Fitting an antibody to an ASCH domain

An arginine on a helix near the end of the chain marks the site studied here, offering both a positive charge and a long stem to pack against. It belongs to an ASCH domain-containing protein from Actinomycetes, possibly shown as just one domain. Nothing here is measured: every structure and outcome comes from computer prediction.

Target: MKALTIRQPWADAIAHQTKRLENRTWKTNYRGLVLIHAAAAPDRTAIVYGPRPDTRSAVIATARISDCHYSDDGRCCGPWGDENVYHWTLTDVSTLPEPVPCKGRLGLWTPAADIVTAVLEQEREAVR

Starting antibody Fv: VH: EVQLQQSGAELVRPGASVKLSCTASGFTITSYEIHWVKQRPEQGLEWIGRISLKEGDIRYAPKFQDKATITADTSSNTAYLQLSSLTSEDTAVYYCTRKLALNISALPYWGQGTTLTVSS VL: DIQMTQTTSSLSASLGDRVTISCRASQDIDNNLNWYQQKPDGTVKLLIYYTFILESGVPSRFSGSGSGTDYSLTISNLEQEDIATYFCQQNYGTHLTFGGGTKLEIK

A model of the two together, with the target as the first chain:
């Protein structure tokens, strides 16, 4: 299991809105469950309308990295894609009822066992 | 309460086909995929495959690709496992299962099992 | 597909013992490893998911550990109701696979 640290408001766009990709200058072969971690520092150049709790330094959602591809024009994944970068597509986004506080790291990082447990125990309580 | 109710025991002849059912309650099969698992007498568990109506796909273990057909009926909230060209190797208990959560693919929910006997 | 191997097919132990059951994957499965108990009546129960997380209602004498390709289930203070067959199962790949099982008996 990996985690990915994302600056606000982009982390909220995934957890609370329709953003289903991450724009990165590097590719990944990782496929599977990823913890969406909101960074301590925001992207101060970004404007995102709609629901924005602005949680920082915490895991706020889970998702699954389903694909990684290079996009020249940025249009292949809807309105959230940048041009001339890799698009990491996200599926099965599930927002945590309670953010799990922790420090972020660069890249795809391995979360500590207590963080994993706190996150997955919230996921298991969601019976439909 | 999440529950999976399976059809009753089947006694069939070699070369026939059979269709086993698994009716879900406490959830909808449009939201959670249904898995099928085989267990021959005195042997281990084998994953057959699963149907995901949410993802719109069906997956099979290679061993069962030409043996099993998994289908579902959303109006009855029921999944089906059809087994074709039956042989004595198909004599087993067949379970349907559901995963723990959307992003947790452990299998806490099991049906009671259906015993299939293939005998001449 | 990812093959799961439980090299010990049968194990005997005494009441009160600590028992360890091993499971090996044919590749790194990134802790995507679950443990199941099957009672003699055929009832299957999830014990542990994601290597070490205890399922609700499972006694704390059960624990799991491991990483990469090597995983273990530990039962401390063995009790009579622990007579069962134990299976590991991976969910890293798109096709789930089970280990061959380890039958636990009380001597």
């Amino acid at each position: 299991m990996k985690a990915l640290t994302i600056r606000q408001p982009w982390a909220d766009a995934i957890a609370h809105q329709t953003k289903r990709l991450e724009n990165r200058t590097w590719k990944t072969n990782y496929r599977g469950l990823v913890l969406i971690h909101a960074a301590a520092a925001p992207d101060r150049t970004a404007i995102v309308y709609g629901p924005r709790p602005d949680t920082r330094s915490a895991v706020i959602a889970t998702a699954r990295i389903s694909d990684c591809h290079y996009s020249d024009d940025g249009r292949c994944c809807g309105p959230w894609g940048d041009e001339n970068v890799y698009h990491w597509t996200l599926t099965d986004v599930s927002t945590l009822p309670e953010p799990v506080p922790c420090k972020g790291r660069l890249g795809l990082w391995t979360p500590a066992a207590d963080i994993v447990t706190a996150v997955l125990e919230q996921e298991r309580e969601a019976v439909r | 309460e999440v529950q999976l109710q399976q059809s009753g025991a089947e006694l069939v002849r070699p070369g026939a086909s059979v269709k086993l059912s698994c009716t879900a309650s406490g959830f909808t099969i449009t939201s959670y995929e249904i898995h099928w698992v085989k267990q021959r007498p005195e042997q281990g568990l084998e994953w057959i495959g699963r149907i995901s109506l949410k993802e719109g796909d069906i997956r099979y273990a290679p061993k069962f690709q030409d043996k099993a057909t998994i289908t579902a009926d959303t109006s009855s909230n029921t999944a089906y496992l059809q087994l074709s060209s039956l042989t004595s190797e198909d004599t087993a208990v067949y379970y349907c299962t559901r995963k723990l959560a959307l992003n947790i693919s452990a299998l806490p929910y099991w049906g009671q099992g259906t015993t299939l006997t293939v005998s001449s | 597909d990812i093959q799961m191997t439980q090299t010990t097919s049968s194990l005997s132990a005494s009441l009160g013992d600590r028992v360890t059951i091993s499971c090996r994957a044919s590749q790194d499965i990134d802790n995507n490893l679950n443990w199941y108990q099957q009672k003699p009546d055929g009832t299957v129960k999830l014990l542990i998911y994601y290597t070490f997380i205890l399922e609700s209602g499972v006694p704390s004498r059960f624990s799991g550990s491991g990483s990469g390709t090597d995983y273990s289930l530990t039962i401390s203070n063995l009790e009579q109701e622990d007579i069962a067959t134990y299976f590991c199962q991976q969910n890293y790949g798109t096709h789930l696979t089970f280990g061959g099982g380890t039958k636990l008996e009380i001597k």

Numbering is sequential along each chain. Initially, heavy-chain CDR-H3 and light-chain CDR-L2 meet the target helix bearing L120 and R124, while CDR-L1 reaches target M1. Each mutant is built on, and compared with, the best design so far, called the template.

What happens with heavy-chain F27Y and light-chain D30G?

Result: The mutant ranks lower, so the template stays. Light-chain D30 hydrogen-bonds to the backbone of target M1, whereas glycine has no side chain and only grazes that residue. Heavy-chain Y27, in CDR-H1, adds just a faint touch on target R128. The lost bond is the likelier cause.

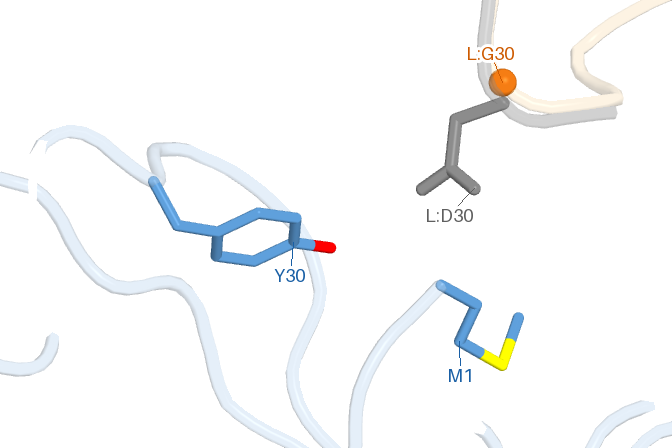
Light-chain D30G near target M1 and Y30, with the old side chain gray, the new one orange and target residues blue. Only one of the repeated predictions is pictured each time, with dashes for its possible hydrogen bonds; a bond that most other predictions lack is treated as absent in the text.

How do heavy-chain L100V and light-chain I53E fare?

Result: The modelled interaction gets much weaker, and both are dropped. Heavy-chain V100 rests on target R124 as leucine does. Light-chain E53 keeps isoleucine's packing on target T117 and L120 and hydrogen-bonds to T117, but brings a negative charge near target E121, probably a costly pairing. The binder also shifts, and light-chain F52 leaves target A113.

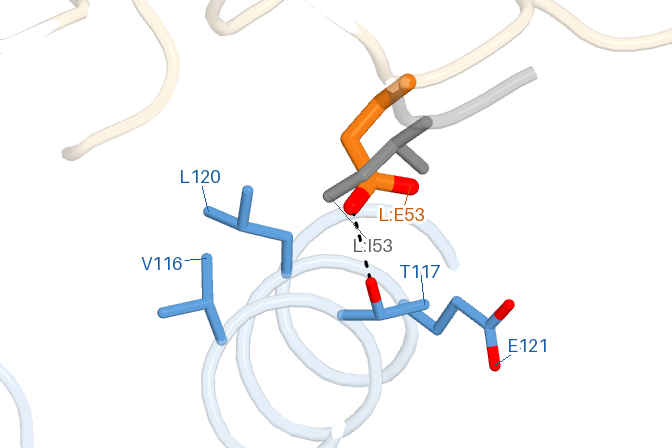
Light-chain I53E beside target T117, L120 and E121.

What about heavy-chain E55K and N103R?

Result: The pair is predicted to be neutral and is not kept. In CDR-H2, K55 removes a like-charge approach to target D92 but finds no steady partner. In CDR-H3, R103 preserves asparagine's packing on target L33 and its hydrogen bonds to target T62 and the D92 backbone, yet comes near positive target R128 in a shifted pose. Gains and losses may cancel.

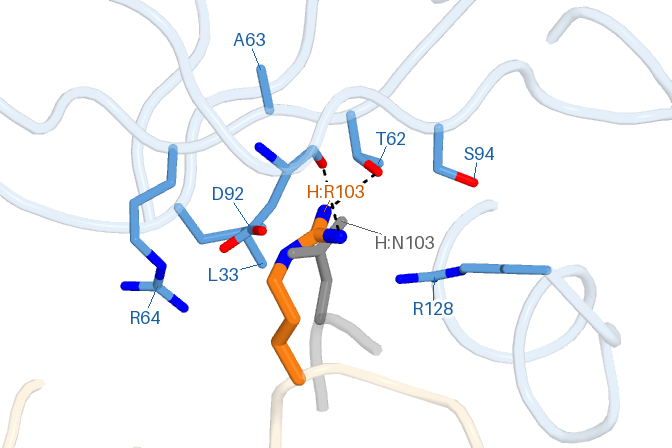
Heavy-chain N103R among target L33, T62, D92 and R128.

Where do heavy-chain Y32D and light-chain E55D lead?

Result: The calculation favors this mutant, which becomes the template. Heavy-chain position 32 gives up glancing contacts with target A126 and R128, and the shorter light-chain D55 only brushes target R124, where glutamate makes a salt bridge. Heavy-chain A101 now packs on target E123, but the contacts do not readily explain the gain.

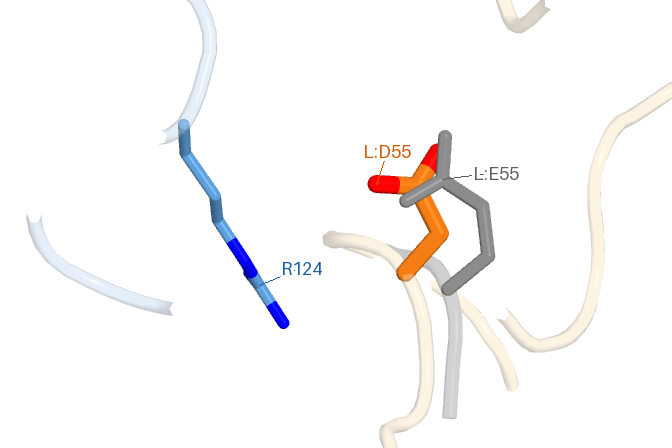
Light-chain E55D next to target R124.

What follows from heavy-chain I104D and light-chain S56E?

Result: The pair is predicted to be deleterious and is discarded. Heavy-chain I104 lies against target L120 and E123, while aspartate loses both and merely skims target R124. A short, charged side chain presumably suits this partly greasy helix face poorly. Light-chain position 56 also loses its faint contact with target R124.

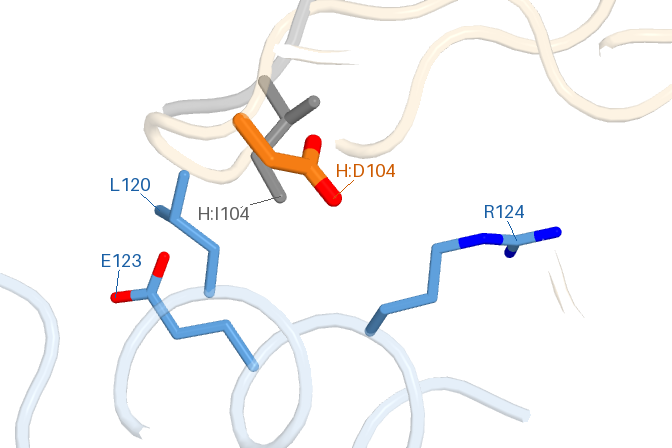
Heavy-chain I104D facing target L120, E123 and R124.

How does heavy-chain E55K do alongside heavy-chain I58T?

Result: This mutant ranks higher and takes over as the template. Here K55 forms a salt bridge with target D92, turning repulsion into attraction. Position 58 has no steady target contact before or after, so the charge reversal is the more plausible contributor, though it is not tested alone.

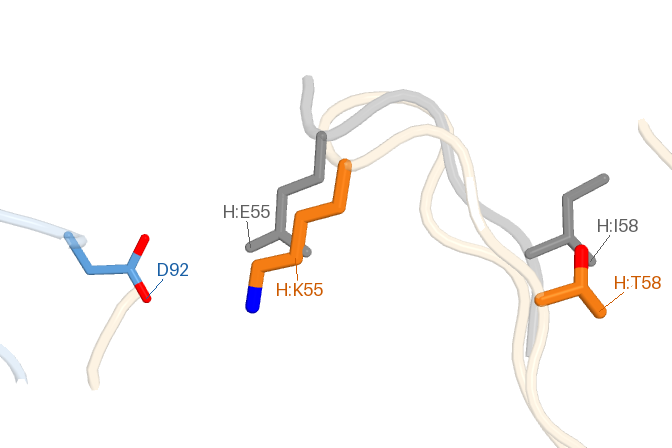
Heavy-chain E55K and I58T, with target D92.

What do heavy-chain K54R and K99N bring?

Result: The calculation disfavors them, and the template is unchanged. Neither lysine steadily touches the target. R54 just reaches target V93, and N99, in CDR-H3, makes no lasting contact, so the interface offers no clear explanation.

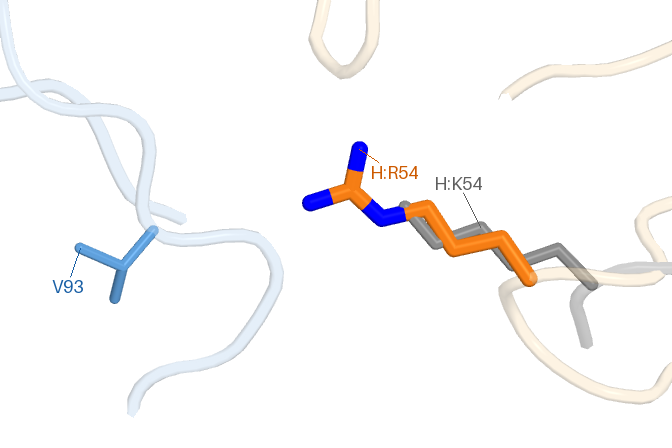
Heavy-chain K54R near target V93.

And if heavy-chain K54R is paired with light-chain I53V?

Result: The ranking is about the same, so neither is adopted. Heavy-chain R54 only grazes target D92. The smaller light-chain V53 keeps target T117 but loses L120, which light-chain Y49 now covers, perhaps in compensation. This outcome also hints that K99N is the costly replacement in the previous mutant.

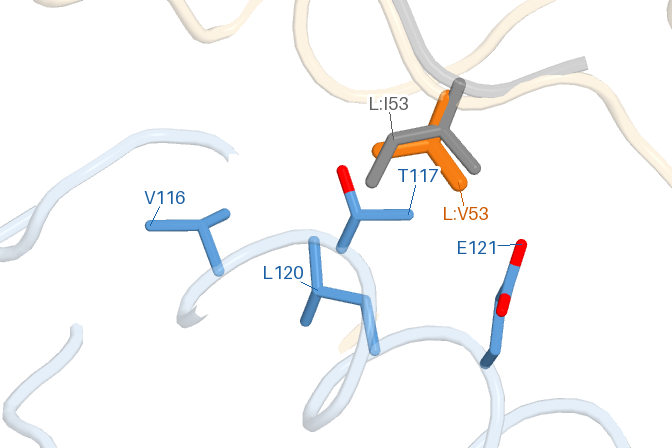
Light-chain I53V beside target T117 and L120.

What is the effect of heavy-chain S105D and light-chain L96W?

Result: The modelled interaction gets stronger, and both enter the template. Heavy-chain S105 has no steady partner, but aspartate forms a salt bridge with R64 on a target strand. Nearby, the heavy-chain L102 backbone hydrogen-bonds to that arginine and heavy-chain N103 packs on target T62, although heavy-chain K99 now has its positive charge close to R64. Light-chain position 96 stays out of contact, so the bridge probably matters more.

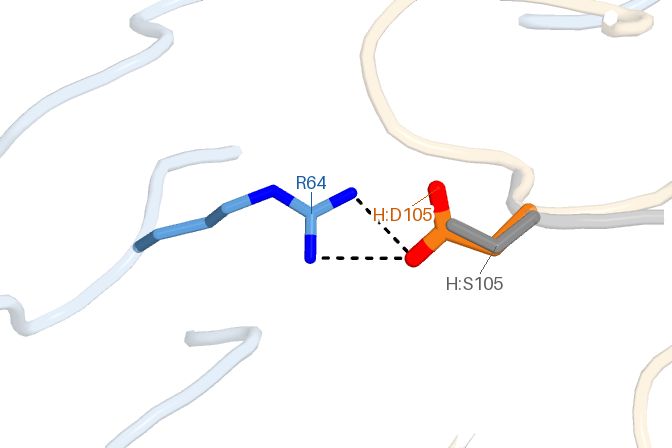
Heavy-chain S105D with target R64.

How are light-chain Y50M and S56G received?

Result: They are disfavored by the calculation and left behind. Light-chain Y50 spreads across target M1, V116 and L120 and hydrogen-bonds to the M1 backbone. Methionine loses that bond and V116, plausibly because a slim, flexible chain covers less than a ring. Position 56 brushes target R124 either way.

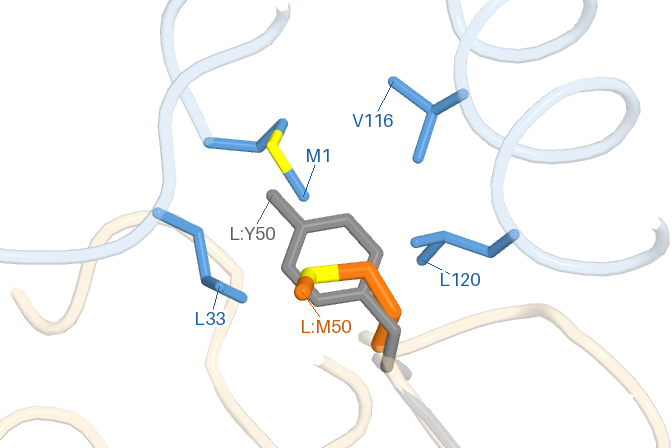
Light-chain Y50M among target M1, V116 and L120.

What comes of heavy-chain I104L and light-chain D55W?

Result: The mutant ranks far lower and is set aside. Leucine retains target R124 but loses isoleucine's packing on L120 and E123, suggesting that shape matters as well as greasiness. Light-chain D55 forms a salt bridge with target R124 in this template, and tryptophan can only lean on it. The bond from heavy-chain L102 to target R64 also disappears. Either replacement could be responsible.

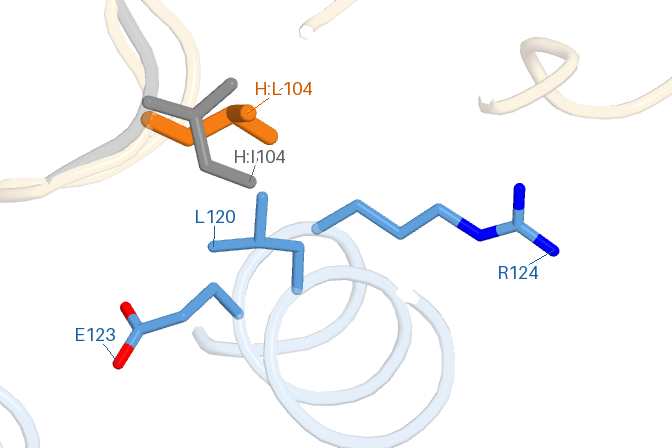
Heavy-chain I104L against target L120, E123 and R124.

What if light-chain Y50F accompanies light-chain I53V?

Result: The predicted effect is neutral, and the template stands. F50 loses the hydrogen bond to target M1 but still covers M1, V116 and L120. V53 keeps target T117 while giving up V116 and L120. Taken with the methionine mutant, this suggests that the ring at position 50 matters more than its hydroxyl.

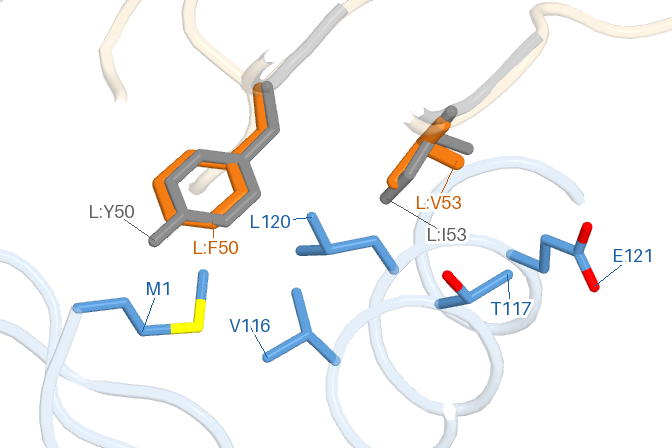
Light-chain Y50F and I53V near target M1, V116, T117 and L120.

How do heavy-chain K55N and light-chain N32D turn out?

Result: They are predicted to be beneficial and are carried forward. Heavy-chain N55 gives up the salt bridge to target D92, which heavy-chain E33 now approaches with like charge. Light-chain position 32, previously without a steady partner, hydrogen-bonds to the backbone of target M1. Light-chain D30 switches to a backbone-to-backbone bond with M1, light-chain Y50 releases it, and heavy-chain T30 gains packing on target V127. The rearranged contacts may outweigh the lost bridge.

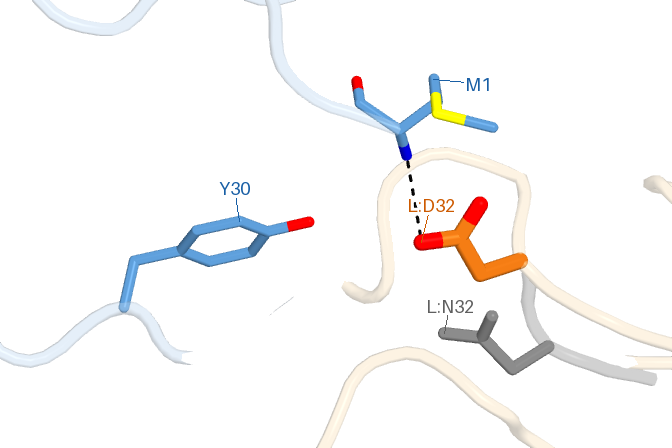
Light-chain N32D beside target M1 and Y30.

What do heavy-chain L100Q and light-chain D55E do?

Result: The modelled interaction gets weaker, so neither is retained. Heavy-chain Q100 still lies on target R124, but the longer light-chain E55 barely reaches it, losing aspartate's salt bridge. Heavy-chain T30 also leaves target V127. Both comparisons of these two acids favor the design with aspartate, though each involves another replacement.

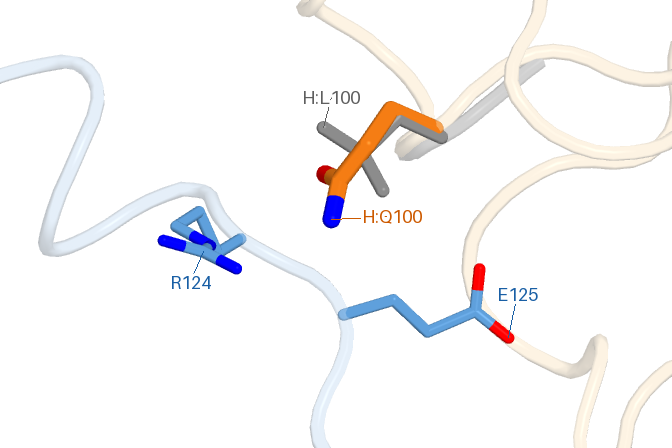
Heavy-chain L100Q next to target R124 and E125.

The best design overall carries heavy-chain Y32D, E55N, I58T and S105D with light-chain N32D, E55D and L96W. It ranks far higher than the start, and its interface is predicted with confidence.

Final design: VH: EVQLQQSGAELVRPGASVKLSCTASGFTITSDEIHWVKQRPEQGLEWIGRISLKNGDTRYAPKFQDKATITADTSSNTAYLQLSSLTSEDTAVYYCTRKLALNIDALPYWGQGTTLTVSS VL: DIQMTQTTSSLSASLGDRVTISCRASQDIDNDLNWYQQKPDGTVKLLIYYTFILDSGVPSRFSGSGSGTDYSLTISNLEQEDIATYFCQQNYGTHWTFGGGTKLEIK

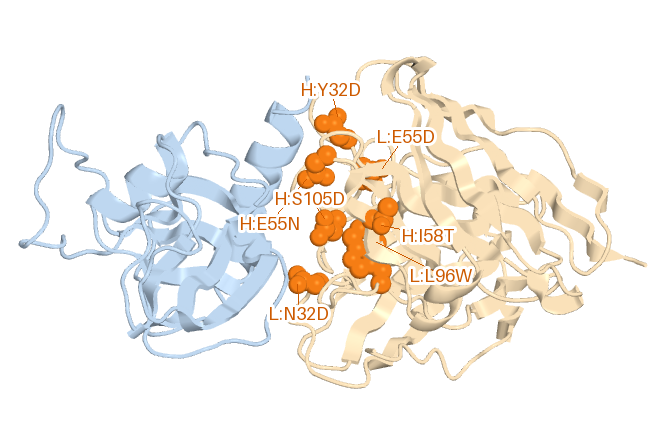
The final complex, with the target pale blue, the binder pale orange and side chains that differ from the start as orange spheres.

What does this target want from a binder? Along its helix, from A113 to R124, the predictions favor nonpolar cover: an aromatic ring at light-chain 50, isoleucine or valine at light-chain 53, leucine at heavy-chain 100 and isoleucine at heavy-chain 104. They favor aspartates facing its arginines, with light-chain 55 on target R124 and heavy-chain 105 on target R64. At the start of the target chain they favor light-chain D30 and D32, both bonding to the M1 backbone, with D30 also pairing with target K2. Heavy-chain N103 supplies hydrogen bonds to target T62 and D92, while a salt bridge to D92 appears optional.

The predictions argue against acids at light-chain 53 or heavy-chain 104, leucine at heavy-chain 104, and, on the light chain, glycine at 30, methionine at 50 or tryptophan at 55. Because all replacements come in pairs, each of these preferences remains an inference.